Interviewer: The target is a PqqD family protein from Hoeflea, with this sequence: MTLDPQSRFKLSDKATFRSVGDNGVILNTATGQIYSCNSTAEAFLRHMDGHRDLGETADAVCGEFDIEREVLLSDLEELLTYLQSEGVLDHIDAEH

The starting minibinder is: QNLEAEEELEKIALDAFKGLKGEAKEYIDKLNDEEEDIVEFGIKKAKALLEMILELFDKDPDMSEKRKIRIIKSFIRFFKKIKRLIKKFIKKNQ

Here is the predicted structure of the unmutated complex.
């Protein structure tokens, strides 16, 4: 499943995130599941502010790393899709 | 009463983490630089997770025992992955 780059997400209130060096960990406080993040995933989650869509967030990460936007989104697609299915990322409805 | 059960669960997690650090210390000289870095990052992640769990239990002392056990089991499973990785590296280097 391919995420829509114009979708907006934020970290769920049921999840807590910590940077560990340039990596990260997420705890799902509802299920107890633990997710490990590499450096680009950590940066991606750090730049998700609830206002930027996934494409804009990817652009912010590309400013930090020497990586193409489409490569970054491809590398992260499986993780972000999984985190959404686990309820760790909440979809933010568009304001009218 | 629930406090005593919570303290026992926290002690289990703390003792498991101490054991992991001790095992890593025992074998660190047998690892190459890349393997050592992977293990050290795993331990840093485990420490961060333990801190997150302890903070969560402190913020929500009324959390059900079943939910606390689930969270501790998940931490132990994460911890066991790091232990298996250390053992794998040791076997590779023999």
């Amino acid at each position: 499943m391919t995420l829509d780059p114009q979708s907006r997400f934020k970290l769920s209130d049921k999840a807590t995130f910590r940077s560990v060096g340039d990596n990260g960990v997420i705890l799902n406080t509802a299920t107890g599941q633990i997710y490990s993040c590499n450096s680009t995933a950590e940066a991606f989650l750090r730049h998700m502010d609830g206002h930027r869509d996934l494409g804009e967030t990817a652009d912010a990460v590309c400013g930090e790393f020497d990586i193409e936007r489409e490569v970054l989104l491809s590398d992260l697609e499986e993780l972000l899709t999984y985190l959404q299915s686990e309820g760790v990322l909440d979809h933010i409805d568009a304001e009218h | 009463q629930n406090l005593e059960a919570e303290e026992e669960l926290e002690k289990i997690a703390l003792d498991a983490f101490k054991g992991l650090k001790g095992e890593a210390k025992e074998y660190i000289d047998k690892l190459n630089d890349e393997e050592e870095d992977i293990v050290e990052f795993g331990i840093k992640k485990a420490k961060a997770l333990l801190e997150m769990i302890l903070e969560l239990f402190d913020k929500d002392p009324d959390m059900s025992e079943k939910r606390k056990i689930r969270i501790i089991k998940s931490f132990i499973r994460f911890f066991k992955k790091i232990k298996r990785l250390i053992k794998k590296f040791i076997k590779k280097n023999q």

Designer: Every structure and every effect on binding here comes from computation rather than measurement.

Interviewer: What's the verdict on the binder mutations Leu14Ile/Gly42Asn/Ala48Thr? Only Ala48, in helix 2, reaches the target, brushing its Arg18, Val20 and Val25.

Designer: Favourable: predicted binding improves, and this mutant becomes the parent sequence. Thr48 rests against target Arg18 and Val20, and binder Phe41 picks up Val20 too, though hydrogen bonds to target Ser36 and Ala30 disappear. Threonine may fill space that alanine leaves empty, but its effect isn't isolated.

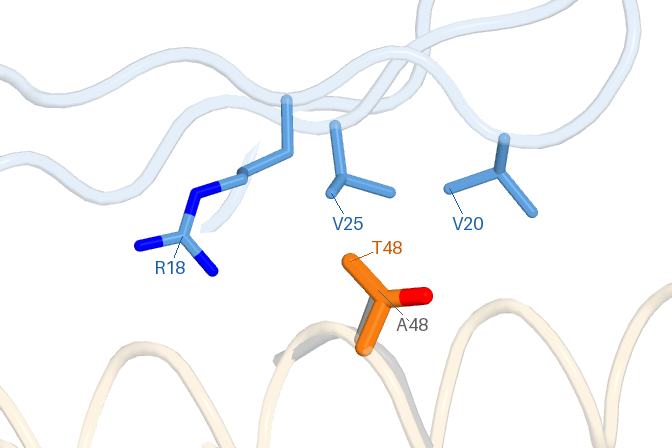
Ala48Thr is shown with the old side chain gray, the new one orange, and target Arg18, Val20 and Val25 blue. Each close-up shows one of several predicted models, with close polar atoms joined by dashes; the discussion ignores those that don't recur across predictions.

Interviewer: What would you expect from Phe41Ile/Lys45Leu? In helix 2, Phe41 lies against target Val20 and Asn23, and Lys45 against target Val20 and Val25.

Designer: Expect roughly unchanged binding, so the parent sequence stays. Ile41 keeps the same partners, while Leu45 trades target Val25 for Gly24. One set of nonpolar contacts seems to substitute for another.

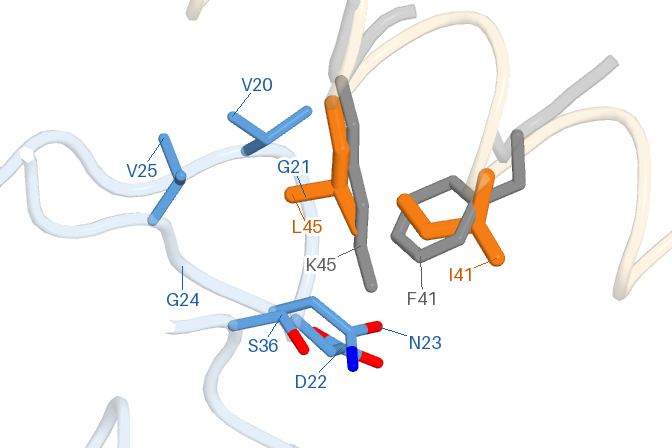
Phe41Ile/Lys45Leu appears beside target Val20, Asn23, Gly24 and Val25.

Interviewer: Lys45Met/Arg70His/Ser74Tyr changes that lysine and helix 3, where Arg70 touches target Thr31, and Ser74 meets target Ile34 and hydrogen-bonds to the Gly32 backbone. Tighter, looser, or the same?

Designer: Looser, by prediction. Met45 keeps the lysine's packing, but His70 loses contact, and Tyr74 lies across target Thr31, Gly32 and Gln33 without the hydrogen bond. The ring may be poor compensation for those losses.

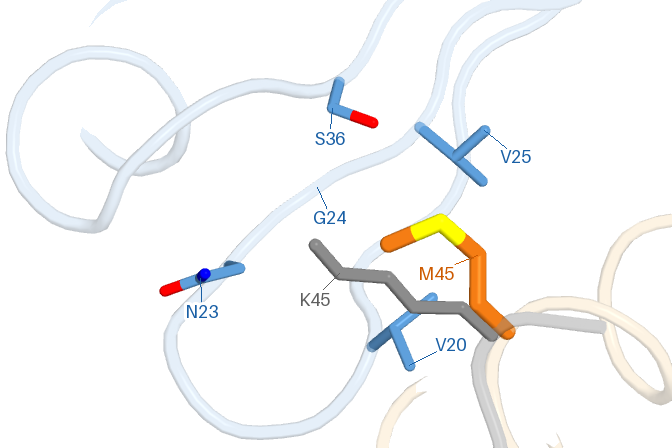
Lys45Met is drawn with target Val20, Val25 and Ser36.

Interviewer: Classify Lys45Leu/Leu49Tyr/Phe75Met: enhancing, neutral, or detrimental? Lys45 touches target Val20 and Val25, Leu49 sits on target Val25 and Ile34, and Phe75 grazes that isoleucine.

Designer: Neutral for modelled affinity. Tyr49 reaches target Leu27, Gly32 and Ile34 and hydrogen-bonds to the Gly32 backbone. However, Leu45 keeps only target Val25, Met75 has no stable contact, and some packing elsewhere goes. Gains and losses may cancel.

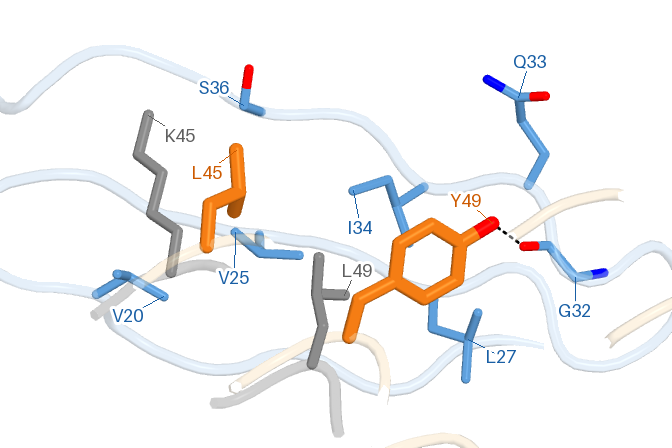
Lys45Leu/Leu49Tyr is shown near target Val25, Leu27, Gly32 and Ile34.

Interviewer: What's the verdict on Phe78Ser/Arg84Lys, in helix 3? Phe78 leans on target Ile34, while Arg84 has no lasting contact.

Designer: Favourable: computed binding improves, making this the parent sequence. Ser78 only skims target Ile34, but binder Lys45 regains its hydrogen bond to target Ser36, and binder Ser74 shifts its packing from target Ile34 to Gly32. Removing the ring may let the helices settle differently, though Arg84Lys could contribute.

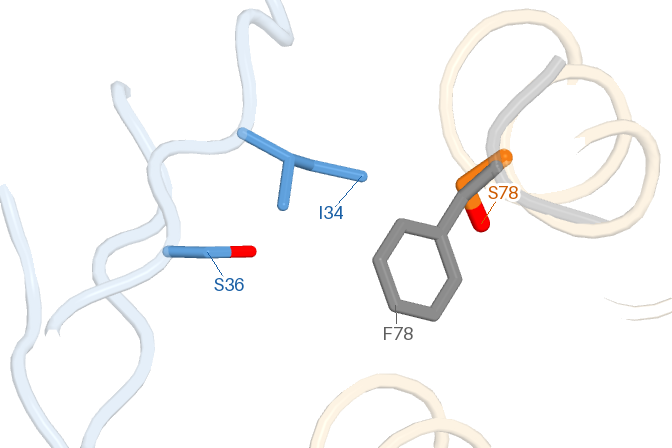
Phe78Ser appears with target Ile34 and Ser36.

Interviewer: What would you expect from Ile53Val/Ser78Pro? Ile53 just reaches target Leu27, as Ser78 does target Ile34.

Designer: Expect much weaker binding. No reliable bound arrangement emerges, so there are no new contacts to interpret. Proline lacks the backbone hydrogen that a helix uses for bonding and may disrupt helix 3, but the valine could matter too.

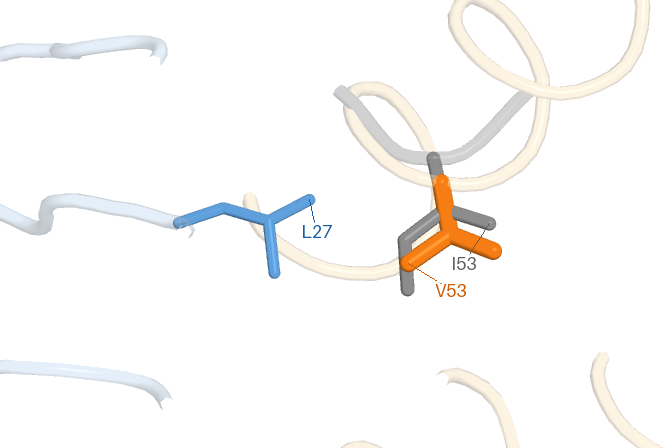
Ile53Val is drawn beside target Leu27.

Interviewer: Phe41Met/Ile53Ser/Ser78Ile changes the same light contacts, plus the ring on target Val20 and Asn23. Tighter, looser, or the same?

Designer: Far looser in the prediction. Ile78 packs against target Ile34, but Met41 loses target Val20, and binder Arg67 loses its hydrogen bond to target Thr29. Ser53 still grazes target Leu27, although a small polar residue might support the binder's fold less well.

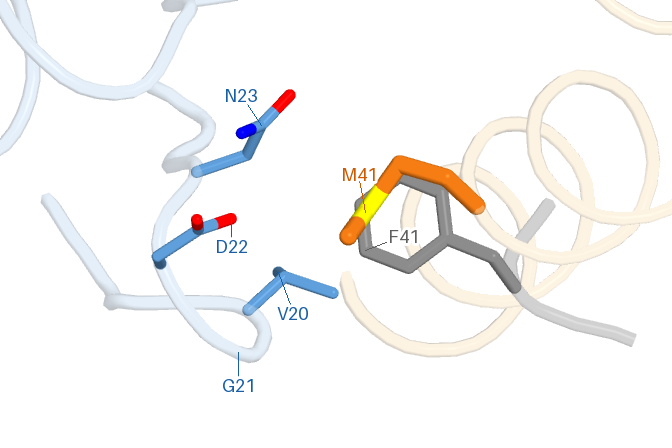
Phe41Met is shown with target Val20 through Asn23.

Interviewer: How would you classify Lys44Gln/Leu49Met/Ile71Met? Lys44 touches target Val20, Leu49 covers target Val25 and Ile34, and Ile71 brushes target Thr29 and Gly32.

Designer: Strongly detrimental to predicted affinity. Gln44 and Met49 keep their partners, and Met71 packs more fully against target Thr29 and Gly32. The contacts don't explain the drop.

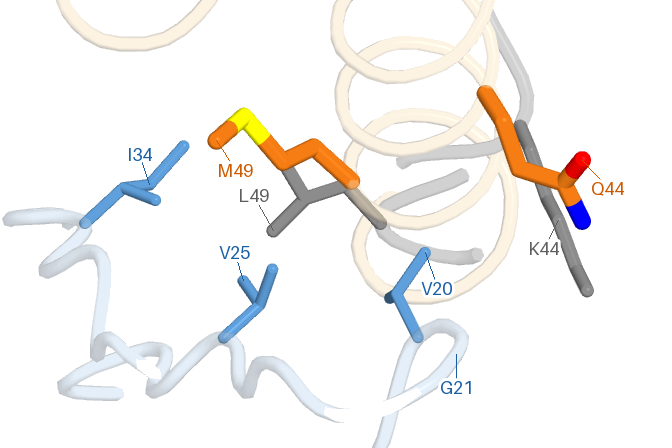
Lys44Gln/Leu49Met appears near target Val20, Val25 and Ile34.

Interviewer: What's the verdict on Leu49Met/Leu56Phe/Phe75Asn? Besides that same Leu49, it replaces Leu56, on target Thr29, and Phe75, at the edge of target Ile34.

Designer: Unfavourable, with much weaker computed binding. Met49 holds its contacts, Phe56 adds target Leu27 and Gly32, and Asn75 hydrogen-bonds to target Gly32, Gln33 and Ile34. Meanwhile, binder Arg67 moves its bond from target Thr29 to Ala30, and packing against target Phe17 and Thr31 is lost. The new contacts may come with a poorer overall fit.

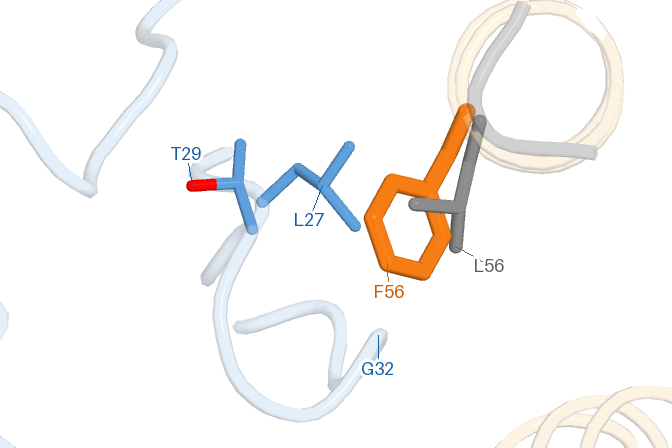
Leu56Phe is shown with target Leu27, Thr29 and Gly32, the old binder overlaid on the new pose.

Interviewer: What would you expect from Phe41Leu/Lys45Gln/Phe75Ile? Phe41 covers target Val20 and Asn23, Lys45 touches that valine and hydrogen-bonds to target Ser36, and Phe75 skims target Ile34.

Designer: Expect weaker binding. Leu41 and Ile75 make only glancing contact, and Gln45 rests on target Val25 without the Ser36 bond. Glutamine is shorter than lysine, so lost reach may be part of the cost.

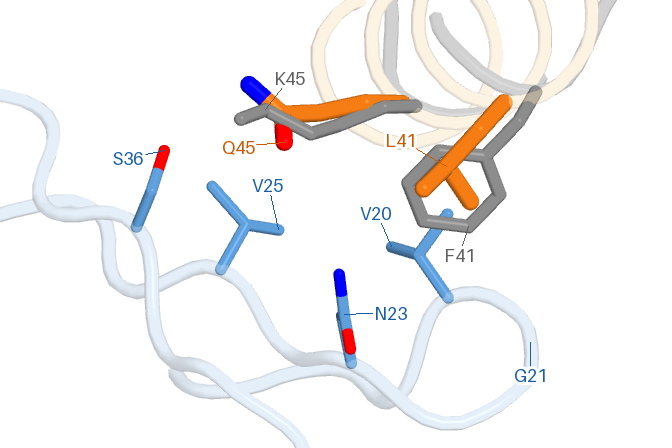
Phe41Leu/Lys45Gln is drawn with target Val20, Asn23, Val25 and Ser36.

Interviewer: Is Phe41Met/Leu49Met/Leu56Val tighter, looser, or the same? These helix 2 residues meet target Val20 and Asn23, Val25 and Ile34, and Thr29, respectively.

Designer: Looser, as modelled. Met49 and Val56 keep their partners, while Met41 again holds target Asn23 but loses Val20. Poorer coverage of that nonpolar side chain may contribute.

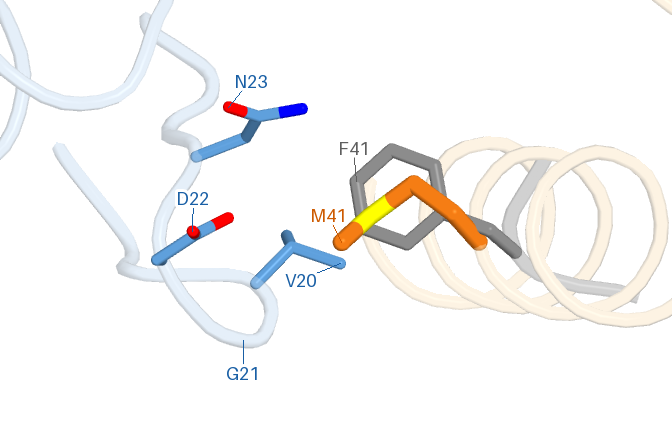
Phe41Met appears beside target Val20, Gly21, Asp22 and Asn23.

Interviewer: Classify Arg70Asn/Ile71Thr. Arg70 hydrogen-bonds to the target's Ala30 backbone and touches its Thr31, while Ile71 lightly meets its Thr29 and Gly32.

Designer: Strongly detrimental, the prediction says. Asn70 loses the bond and hardly reaches target Thr31, and Thr71 contacts target Leu27 instead. The shorter side chains probably hold this target loop less well.

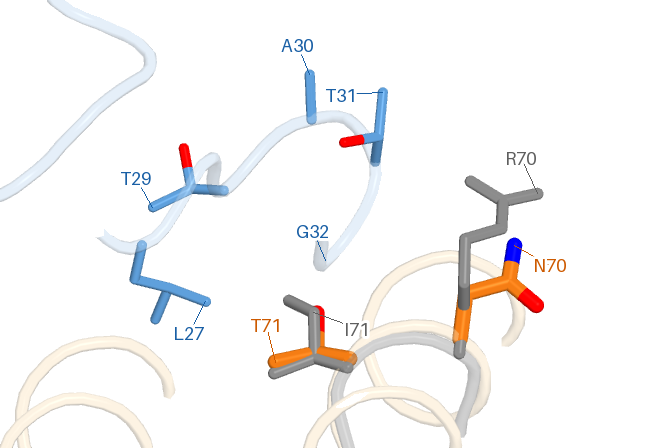
Arg70Asn/Ile71Thr is shown with target Leu27 and Thr29 through Gly32.

Interviewer: What's the verdict on Thr48Tyr/Leu49Met/Phe75Ile? Thr48 sits against target Arg18 and Val20, Leu49 against target Val25 and Ile34, and Phe75 grazes that isoleucine.

Designer: Unfavourable, with far weaker predicted binding and no dependable placement on the target. Tyrosine may be too large for the threonine's space, though both accompanying mutations also occur in other mutants that fare poorly.

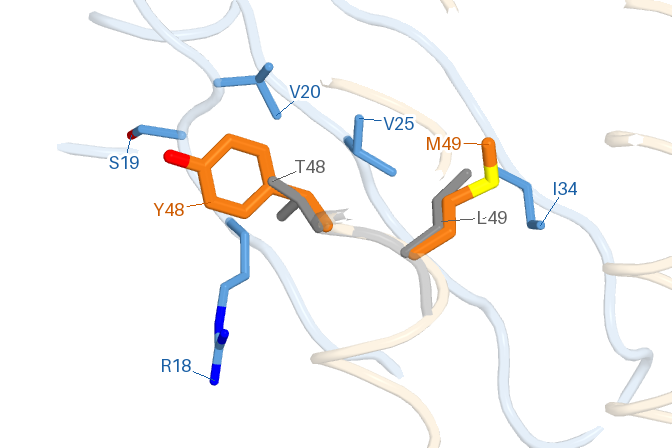
Thr48Tyr/Leu49Met is drawn near target Arg18, Val20, Val25 and Ile34.

Interviewer: What would you expect from Met52Trp/Ser78Ile? Met52, in helix 2, nestles among target Thr16, Phe17, Arg18 and Val25, and Ser78 brushes target Ile34.

Designer: Expect much weaker binding. The complex is too uncertain for its contacts to be read. A rigid tryptophan may not fit where flexible methionine does, but Ser78Ile could share the blame.

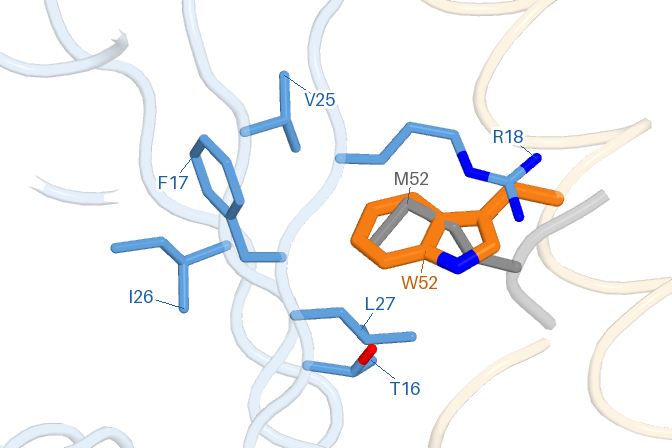
Met52Trp appears among target Thr16, Phe17, Arg18 and Val25.

Interviewer: Give a verdict on Phe41Ile/Phe75Tyr/Ile82Val: tighter, looser, or the same? Phe41 touches target Val20 and Asn23, Phe75 skims target Ile34, and Ile82 has no regular target partner.

Designer: Tighter by prediction, and this becomes the parent sequence. Ile41 keeps its contacts, Tyr75 settles onto target Ile34, and binder Lys45 adds packing and a hydrogen bond with target Asn23. Those gains may outweigh binder Lys44 leaving target Val20 and binder Met52 leaving target Phe17, though no single mutation can take the credit.

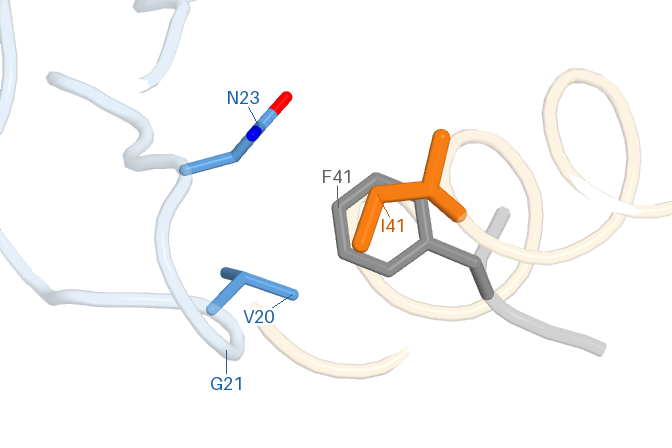
Phe41Ile is shown beside target Val20, Gly21 and Asn23.

Interviewer: Classify Arg67Ile/Arg70His/Ile71Glu, in helix 3. Arg67 hydrogen-bonds to the target's Thr29 backbone, Arg70 touches its Thr31, and Ile71 now rests on its Gly32.

Designer: Detrimental to computed affinity. Ile67 and His70 lose contact, and Glu71 only grazes target Ala30 and Thr31. Binder Ser74 switches its backbone partner from target Gly32 to Thr31, and binder Tyr75 leaves target Ile34. Helix 3 seems to lose more than helix 2 gains through new contacts with target Val25 and Cys37.

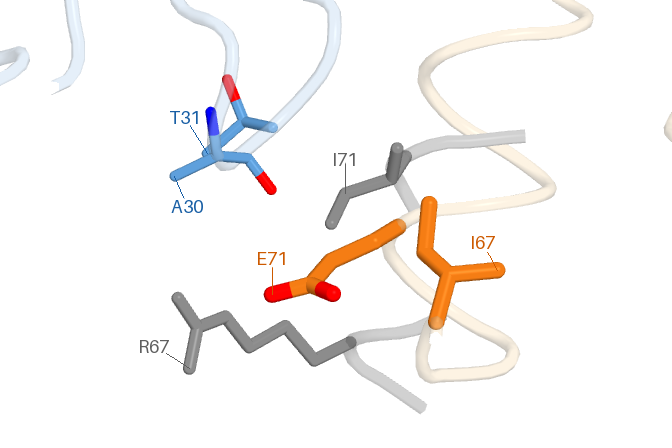
Arg67Ile/Ile71Glu appears with target Ala30 and Thr31, the old binder overlaid on the new pose.

Interviewer: What's the verdict on Ile43Val/Lys68Gln? These sit in helices 2 and 3, without persistent target contacts.

Designer: Neutral. Predicted binding is about unchanged, and the parent sequence stays. Neither replacement engages the target, which probably explains the tolerance.

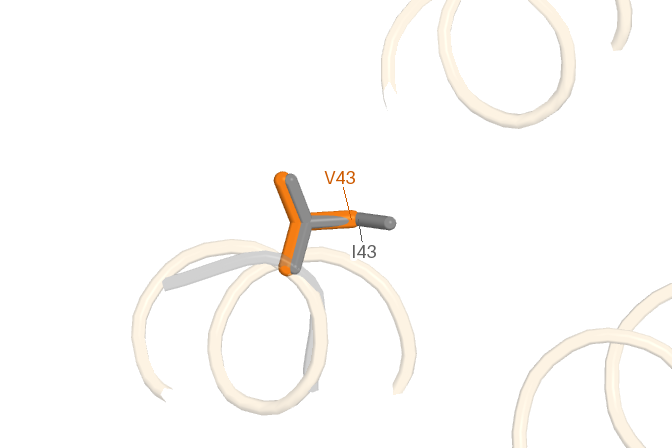
Ile43Val is shown with no target residue close enough to draw.

Interviewer: What would you expect from Gln1Ser/Asp15Lys? Gln1 begins the binder and Asp15 lies in helix 1, both off the interface.

Designer: Expect roughly unchanged binding, so neither is kept. The new residues stay clear of the target, and even the charge reversal seems too remote to matter.

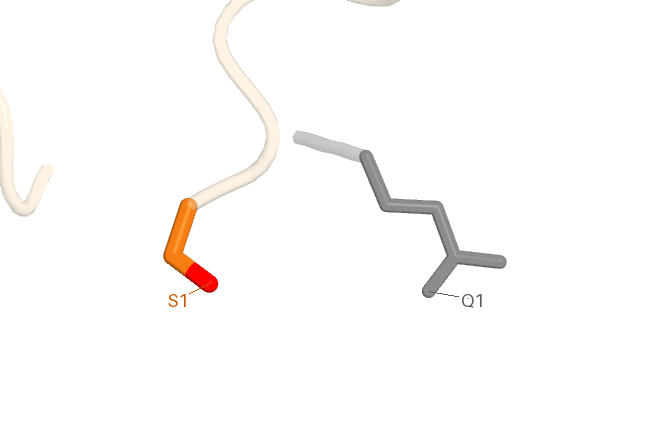
Gln1Ser is drawn with the old binder overlaid on the new pose and no target residue nearby.

Interviewer: Is Lys45Met/Glu55Trp tighter, looser, or the same? Lys45 lies along target Val20, Asn23 and Val25 and hydrogen-bonds to Asn23 and Ser36, while Glu55 forms a salt bridge with target Arg18.

Designer: Far looser, as modelled. Met45 keeps the valines but loses the hydrogen bonds, and Trp55 scarcely meets target Arg18 and has no charge to pair with it. Losing those polar interactions together is the likely cause.

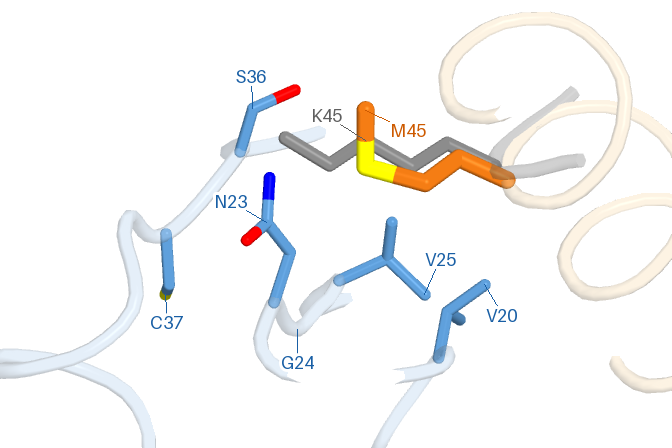
Lys45Met appears with target Val20, Asn23, Val25 and Ser36.

Interviewer: Which design comes out best overall?

Designer: The parent sequence that combines Leu14Ile/Gly42Asn/Ala48Thr, Phe78Ser/Arg84Lys and Phe41Ile/Phe75Tyr/Ile82Val. Its predicted binding is far better than the starting design's, and its interface is modelled with confidence.

Its sequence is: QNLEAEEELEKIAIDAFKGLKGEAKEYIDKLNDEEEDIVEINIKKAKTLLEMILELFDKDPDMSEKRKIRIIKSYIRSFKKVKKLIKKFIKKNQ

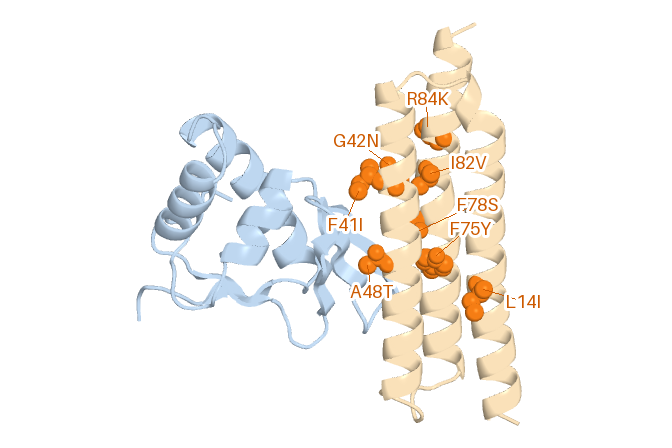
The whole final complex shows the target in pale blue and the binder in pale orange, with side chains that differ from the start as orange spheres.

Interviewer: What does this target want from a binder?

Designer: The predictions favour a helix 2 that covers the target's nonpolar strand residues with moderately sized side chains: Ile41 and Thr48 on target Val20, Leu49 on target Val25 and Ile34, and flexible Met52 among target Thr16, Arg18 and Val25. Charged residues complete that face, with Lys45 bonding to target Asn23 and Ser36, and Glu55 pairing with target Arg18.

Along target Thr29 to Gly32, they favour packing from binder Leu56 and Ile71, long arginines at 67 and 70, and a small hydrogen-bond donor at 74. Tyr75 covers target Ile34, with a small Ser78 nearby.

They disfavour mutants that shorten those arginines, put large rings at 48 or 52, place methionine at 41 or 49, introduce proline into helix 3, or remove the charges at 45 and 55 together. Because the mutations come in groups, each of these preferences remains an inference.